User: Which surface of the transcriptional regulator MraZ, from Actinomycetota, does this minibinder cover?

Target: MEFFGQFEHTIDDKGRMVLPSAYRSEFVDGAYLAFLGDSAALFTPDGWDRYRRKIELSGKFERQDMQVLLSLVSPATPDSQHRVTVSSQLREILSLQREVTIVGSGSFAAIYDRSVWAARQSETLSRDEQGQTLADKFNELTFL

Starting binder: QKSLEAAKRYAKAMKRQLKNFEKWAARRLKKNNSKKAKAKLKALRRLLKRILRRAERRAKKLQQ

Predicted complex (target, then binder):
Amino acid sequence: MEFFGQFEHTIDDKGRMVLPSAYRSEFVDGAYLAFLGDSAALFTPDGWDRYRRKIELSGKFERQDMQVLLSLVSPATPDSQHRVTVSSQLREILSLQREVTIVGSGSFAAIYDRSVWAARQSETLSRDEQGQTLADKFNELTFL
Amino acid sequence: QKSLEAAKRYAKAMKRQLKNFEKWAARRLKKNNSKKAKAKLKALRRLLKRILRRAERRAKKLQQ
């Protein structure tokens, strides 16, 4: 399954976050929580295996960086109320506050601090280093 | 102009993230200052700094 949309949620005082209803059936067999730089991310077990393979094949991370990234991965199996715990380690590293935005990102669901996502989305919609917006890039495509 | 403000806001958010990471890292090292703990924090710092530098470069380029 691919994860789409964005959802405003909160993390409770025990670090738990309710999954968006749209995603709940996808994590019945488990979930992994990972660090993606400016967000945490939820993967299905199969999605994590594929993502890990992509990172390893990319060659973009040195071995010691890869080891640290893997050390931040943890199981995040939802409870009976469809809550996943965002690890205290990731909450501290990412400075996640109570208010978060869950963003469908194709093969995973990202968990951003709400203010970070607002800034990220605005920055992504702005001009890139070549002076192009996303709209400019779509206009260059040949429609099929 | 909107693009510059968006880029500045994101860079500021990443700068705040790194600042908070350094506070957390200092507390963690007071509890465990082993070579392994120091190496892990150094690698995380490198990764977070990469994100911040990229965000700052984008904002600087748009300011021109």

Reply: Its two helices cover hydrophobic target residues F35, V68, L69, I93 and L94, the loop at G37 and D38, and the stretch from V116 to R127. All structures and binding effects here are model predictions, and experiments might disagree.

User: What does R9L/A13Y/L47Y do? Binder R9 rests on target A119, A13 grazes V116, and L47 meets F61 and L69.

Reply: This mutant is predicted to bind far more weakly than the start. It has no reliable placement, so contacts cannot explain why.

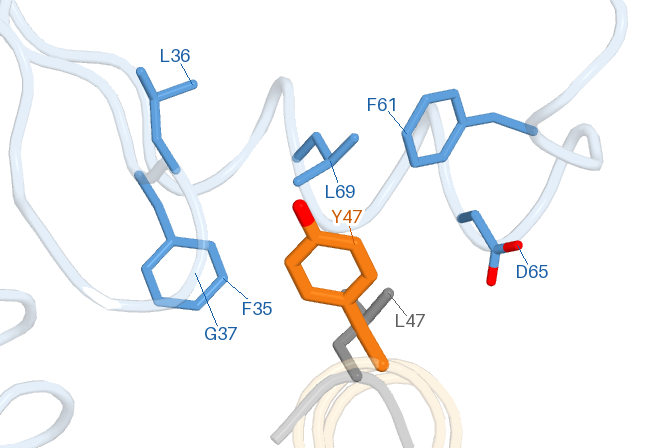
L47Y near target F35, F61 and L69, with the old side chain gray, the new one orange and target residues blue. Here and below, any dashes link polar atoms that lie close in one sampled model; some don't hold up in repeat predictions, and the text doesn't count them.

User: And S3L/R46Y? S3 hydrogen-bonds to the target's R127 backbone, and R46 forms a salt bridge with D65.

Reply: It is predicted to bind more weakly, with no dependable pose. Neither replacement can reproduce the original polar interaction, which may matter.

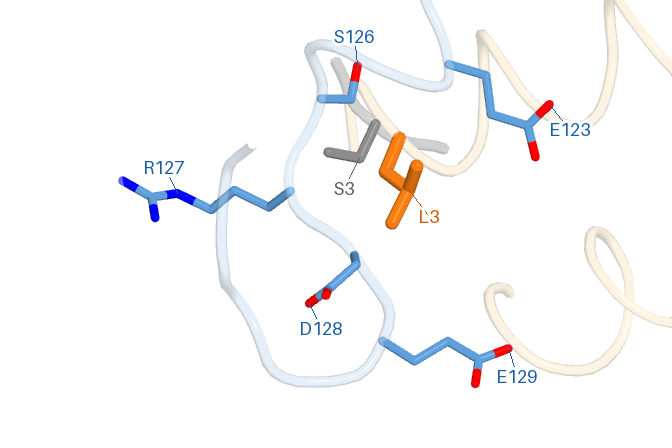
S3L near target S126 and R127.

User: What about A6W/R58H? A6 touches target S122, while R58 pairs with E123 and hydrogen-bonds to S126 and nearby backbone.

Reply: Weaker binding is predicted, and the placement is uncertain. Histidine lacks arginine's reach and steady charge, and tryptophan may crowd position 6.

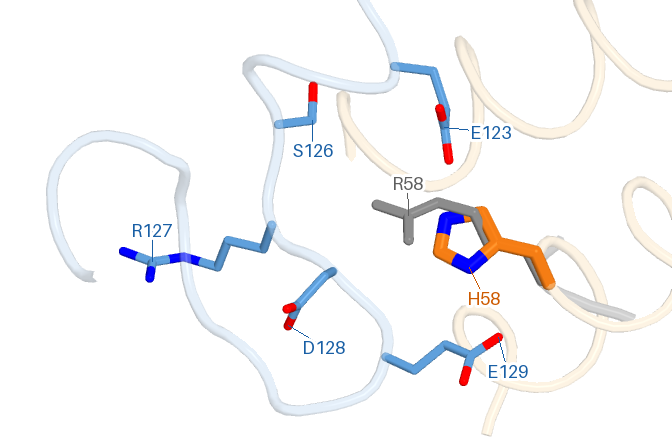
R58H near target E123, S126 and R127.

User: Y10L/L62I? Y10 hydrogen-bonds to target D38 and lies against A119, R120 and E123; L62 skims R127.

Reply: This pair is also predicted to bind more weakly, without a trustworthy pose. Losing the hydroxyl that reaches D38 is one possible cause.

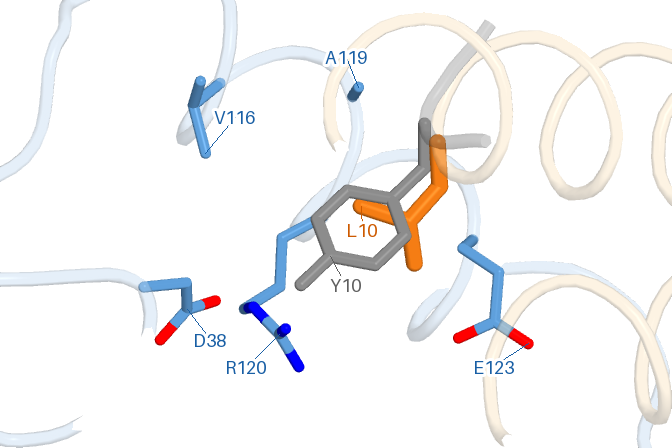
Y10L near target D38, A119 and R120.

User: In helix 2, A43 and L44 both touch target V68, and L44 also meets I93. How does A43S/L44I fare?

Reply: It is predicted to bind more tightly and becomes the incumbent. S43 adds a hydrogen bond to target D65 while I44 keeps the hydrophobic contacts. Either could contribute.

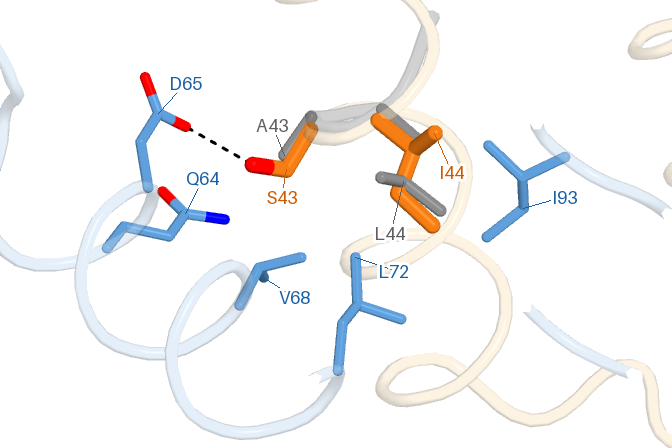
L44I and A43S near target D65, V68 and I93.

User: Now K40Q/S43L/L47I? K40 touches target V68 and bonds to S71, S43 meets D65 and V68, and L47 contacts F35, F61 and L69.

Reply: Tighter binding is predicted, so all three carry forward. Q40 hydrogen-bonds to target S71 and Q89 and adds L72. L43 covers D65, V68 and L69, while I47 retains only F35. Broader packing may outweigh the lost serine bond.

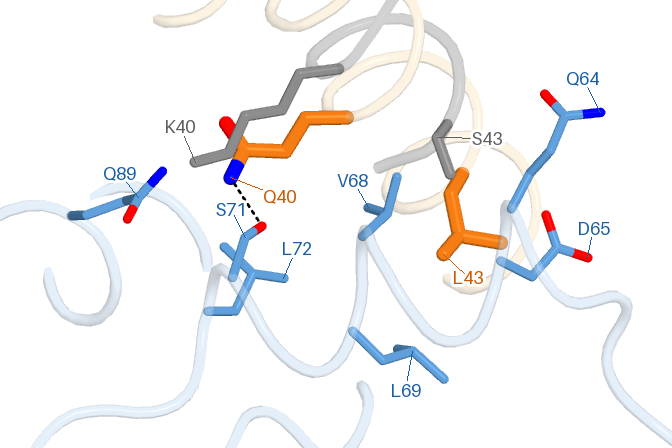
K40Q and S43L near target V68, L69, S71 and Q89.

User: What of Q17F/A59V? Q17 bonds to the target's G37 and I93 backbone and touches L94; A59 has no lasting contact.

Reply: The mutant is predicted to bind much more weakly than the incumbent. F17 trades the bonds for contact with target D38, L94, S95 and V116, while V59 stays off the target. Valine's poorer fit in helices could matter, but neither mutation is isolated.

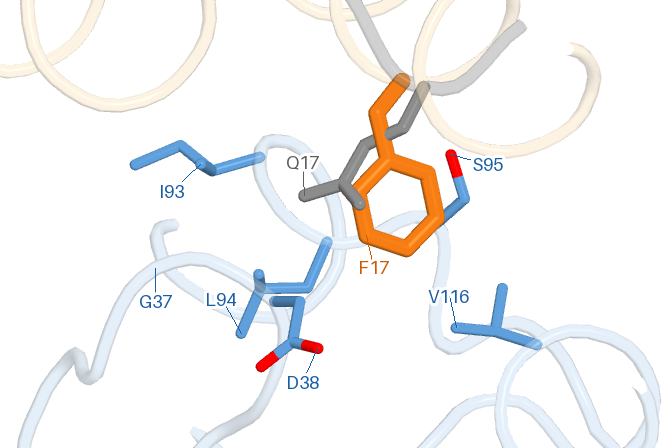
Q17F near target D38, L94 and V116.

User: And R9F/R46F/R58Y? These arginines bond to target S122, D65 and the E123 region, respectively.

Reply: Predicted binding is far weaker. F9 lies against target S115 and A119, F46 loses contact, and Y58 merely rests on E123. Both salt bridges vanish, suggesting that rings suit these acidic partners poorly.

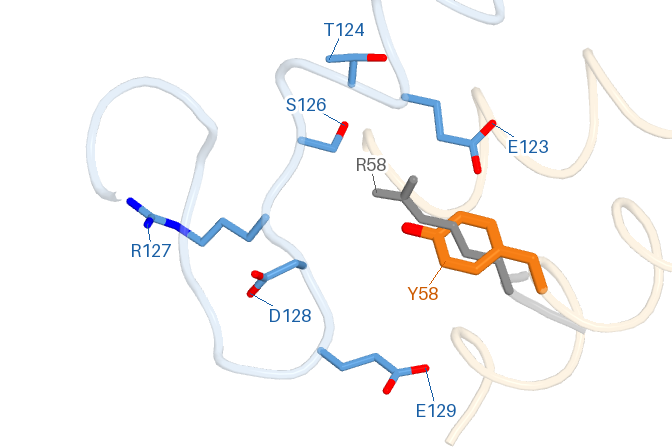
R58Y near target E123, S126 and R127.

User: S3A/M14A? S3 bonds to target R127, and M14 touches D38 and V116.

Reply: This one is predicted to bind much more weakly. A3 only brushes the target, A14 falls short, and binder Q17 loses its bonds to G37 and I93. Shorter side chains may loosen helix 1.

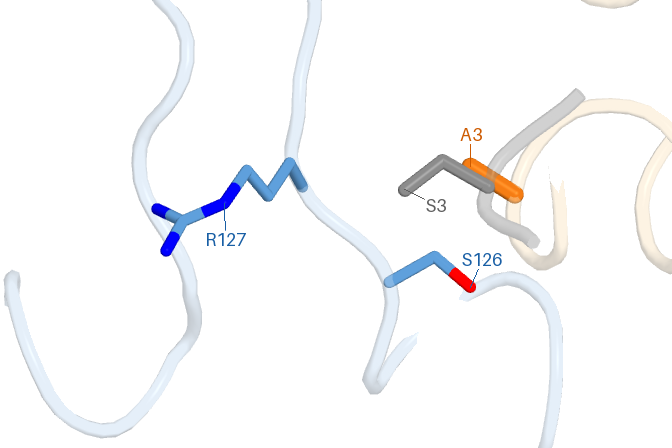
S3A near target S126 and R127.

User: How about R9K/A13W? R9 bonds to target S122, and A13 grazes V116.

Reply: Far weaker binding is predicted here too. K9 touches target A119 without the bond, and W13 gains little contact. Binder S3, M14 and Q17 lose interactions, so the bulk may disturb helix 1.

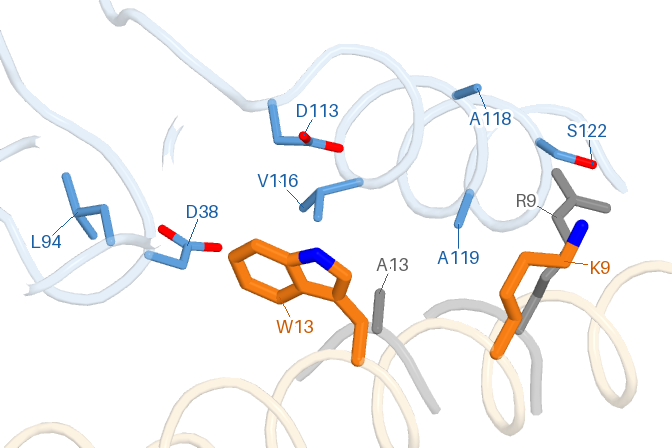
R9K and A13W near target V116, A119 and S122.

User: K12R/F21V/W24Y? K12 is off the interface, F21 touches target I93, and W24 covers Q89, E92 and I93.

Reply: It is predicted to bind more tightly, making it the incumbent. R12 stays clear, V21 keeps target I93, and Y24 keeps E92 and I93. Smaller residues may let helix 2 settle, since binder A39, Q40 and L48 gain contacts.

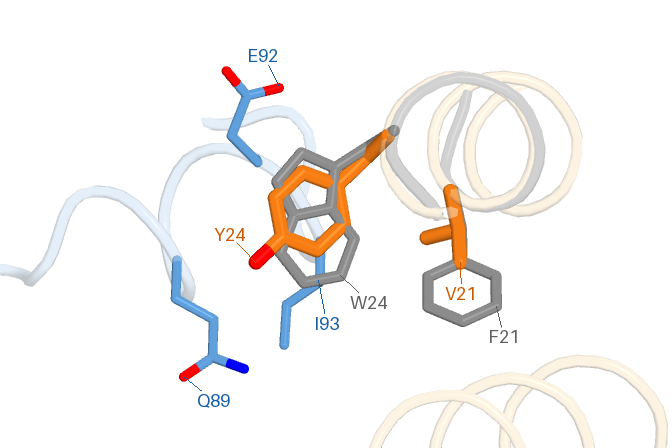
W24Y and F21V near target Q89, E92 and I93.

User: What does A39E/L48E do? A39 sits against target V68, and L48 against F35 and G37.

Reply: The mutant is predicted to bind more weakly. E39 hardly reaches V68, and E48 keeps only F35. Charges are probably unwelcome beside these nonpolar residues.

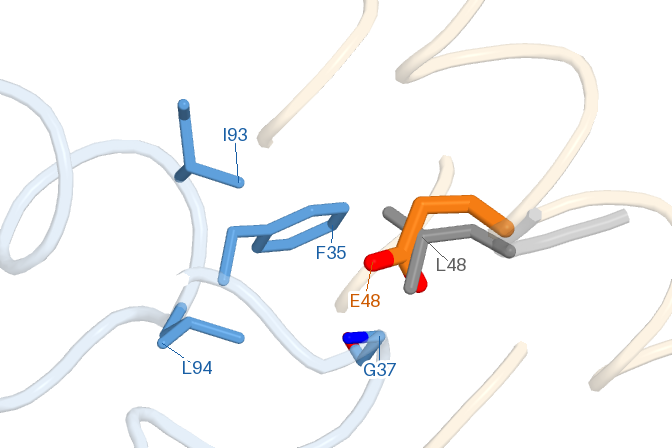
L48E near target F35 and G37.

User: And S3A/Q40L? S3 bonds to target R127; Q40 bonds to S71 and Q89 and touches V68 and L72.

Reply: Binding is predicted to be far weaker. L40 preserves the packing, but neither new side chain can hydrogen-bond. That loss is a plausible cause, though the two shares cannot be separated.

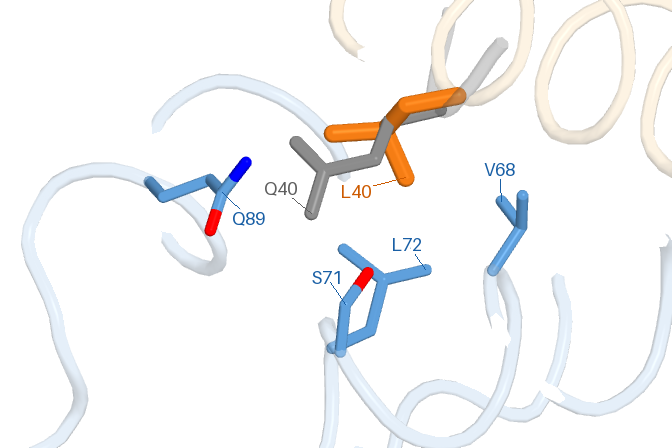
Q40L near target V68, S71, L72 and Q89.

User: Q17M/A39G/L48V? Q17 bonds to target backbone, A39 touches V68, and L48 meets F35 and G37.

Reply: They are predicted to bind more weakly together. M17 reaches target D38, L94 and V116, but G39 and V48 almost lose their partners. Thinner packing on helix 2 may be responsible.

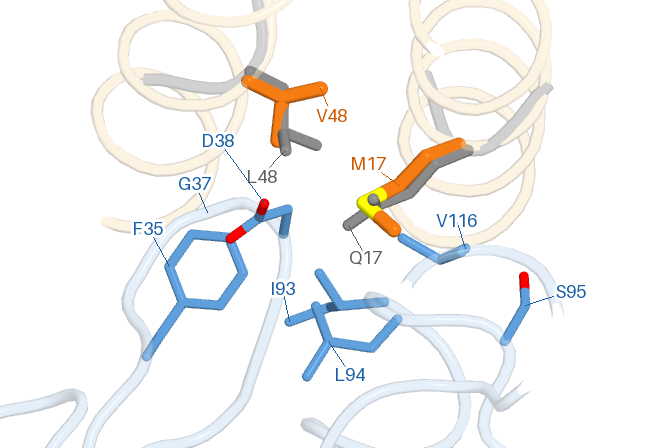
Q17M and L48V near target F35, G37 and L94.

User: What about M14A/Q17I/L43F? M14 touches target D38, Q17 bonds to G37 and I93, and L43 covers V68 and L69.

Reply: Predicted binding weakens. A14 loses contact, I17 meets target D38 and V116, and F43 adds F35 and L72. Binder A39 and L48 each lose a contact, perhaps displaced by the ring.

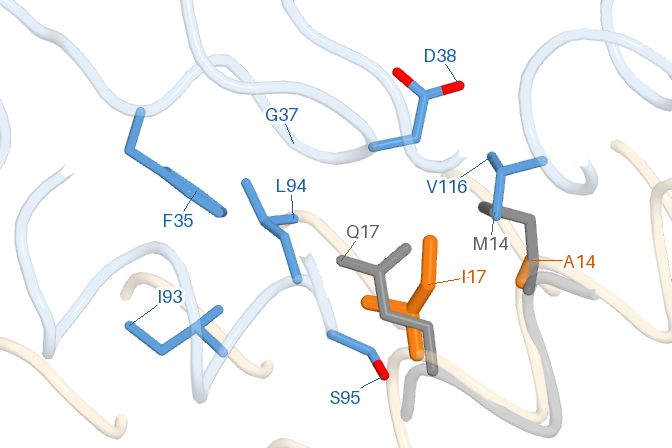
Q17I and M14A near target D38, L94 and V116.

User: Q17I/Q40F? Q17 bonds to target G37 and I93, and Q40 to S71 and Q89.

Reply: This mutant is predicted to bind far more weakly. I17 touches only target L94, while F40 meets V68, L72 and I93. As with leucine, position 40 loses its hydrogen bonds, which suggests they matter.

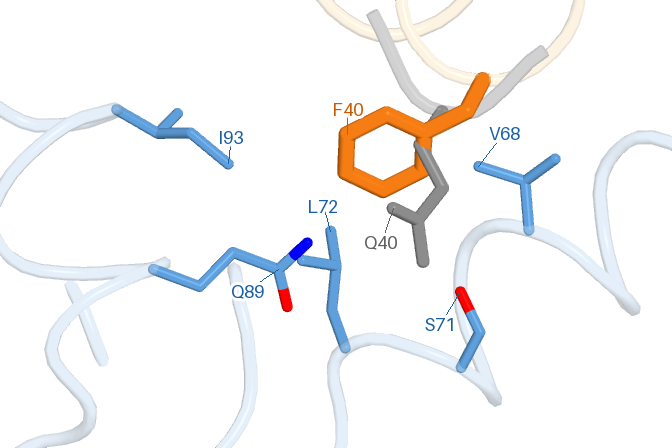
Q40F near target S71, L72, Q89 and I93.

User: And Q17F/A26K? Q17 has its backbone bonds and touches target L94; A26 is off the interface.

Reply: It is predicted to bind more tightly and becomes the incumbent. F17 spans target D38, L94 and V116, binder Y10 gains packing on D38 and V116, and K26 makes no steady contact. The ring may fill this patch well, but its opposite outcome with A59V suggests that the accompanying mutation or background matters.

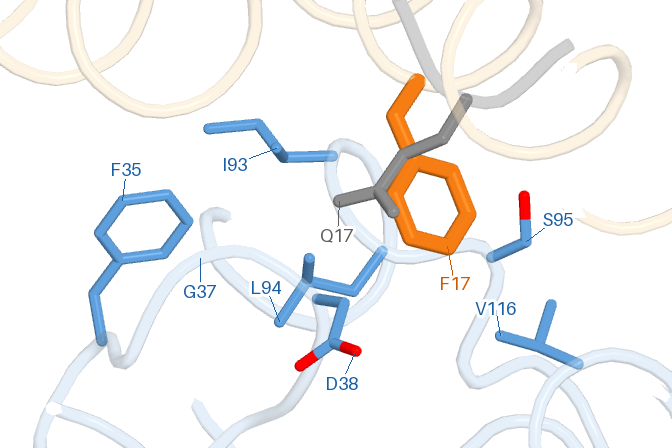
Q17F near target D38, L94 and V116.

User: Which design is best overall?

Reply: That one, predicted to bind far more tightly than the start, with a confidently modelled interface. It carries K12R/Q17F/F21V/W24Y/A26K/K40Q/A43L/L44I/L47I.

Final binder: QKSLEAAKRYARAMKRFLKNVEKYAKRRLKKNNSKKAKAQLKLIRRILKRILRRAERRAKKLQQ

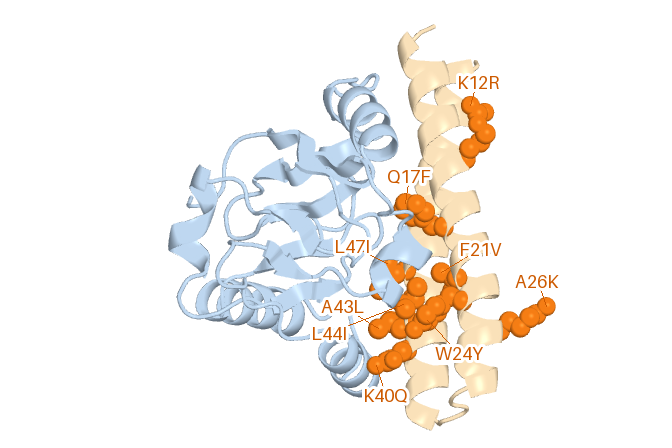
The final complex, with the target pale blue, the binder pale orange and side chains differing from the start as orange spheres.

User: What does this target want from a binder?

Reply: The predictions favor aliphatic residues at binder positions 21, 43, 44, 47 and 48, covering target F35, V68, L69, L72 and I93. Around them, they favor glutamine at 40 for target S71, arginines at 27, 46 and 58 for E92, D65 and E123, and Y10 and M14 against D38. Binder N20 and Y24 engage target E92 and I93, and phenylalanine at 17 can cover L94 and V116, depending on context.

Mutations always came in groups, so individual credit is tentative. Still, the predictions argue against bulky rings at binder positions 6 and 13, alanine at 3 or 14, nonpolar residues at 40, glutamate at 39 or 48, and aromatics replacing R46 or R58.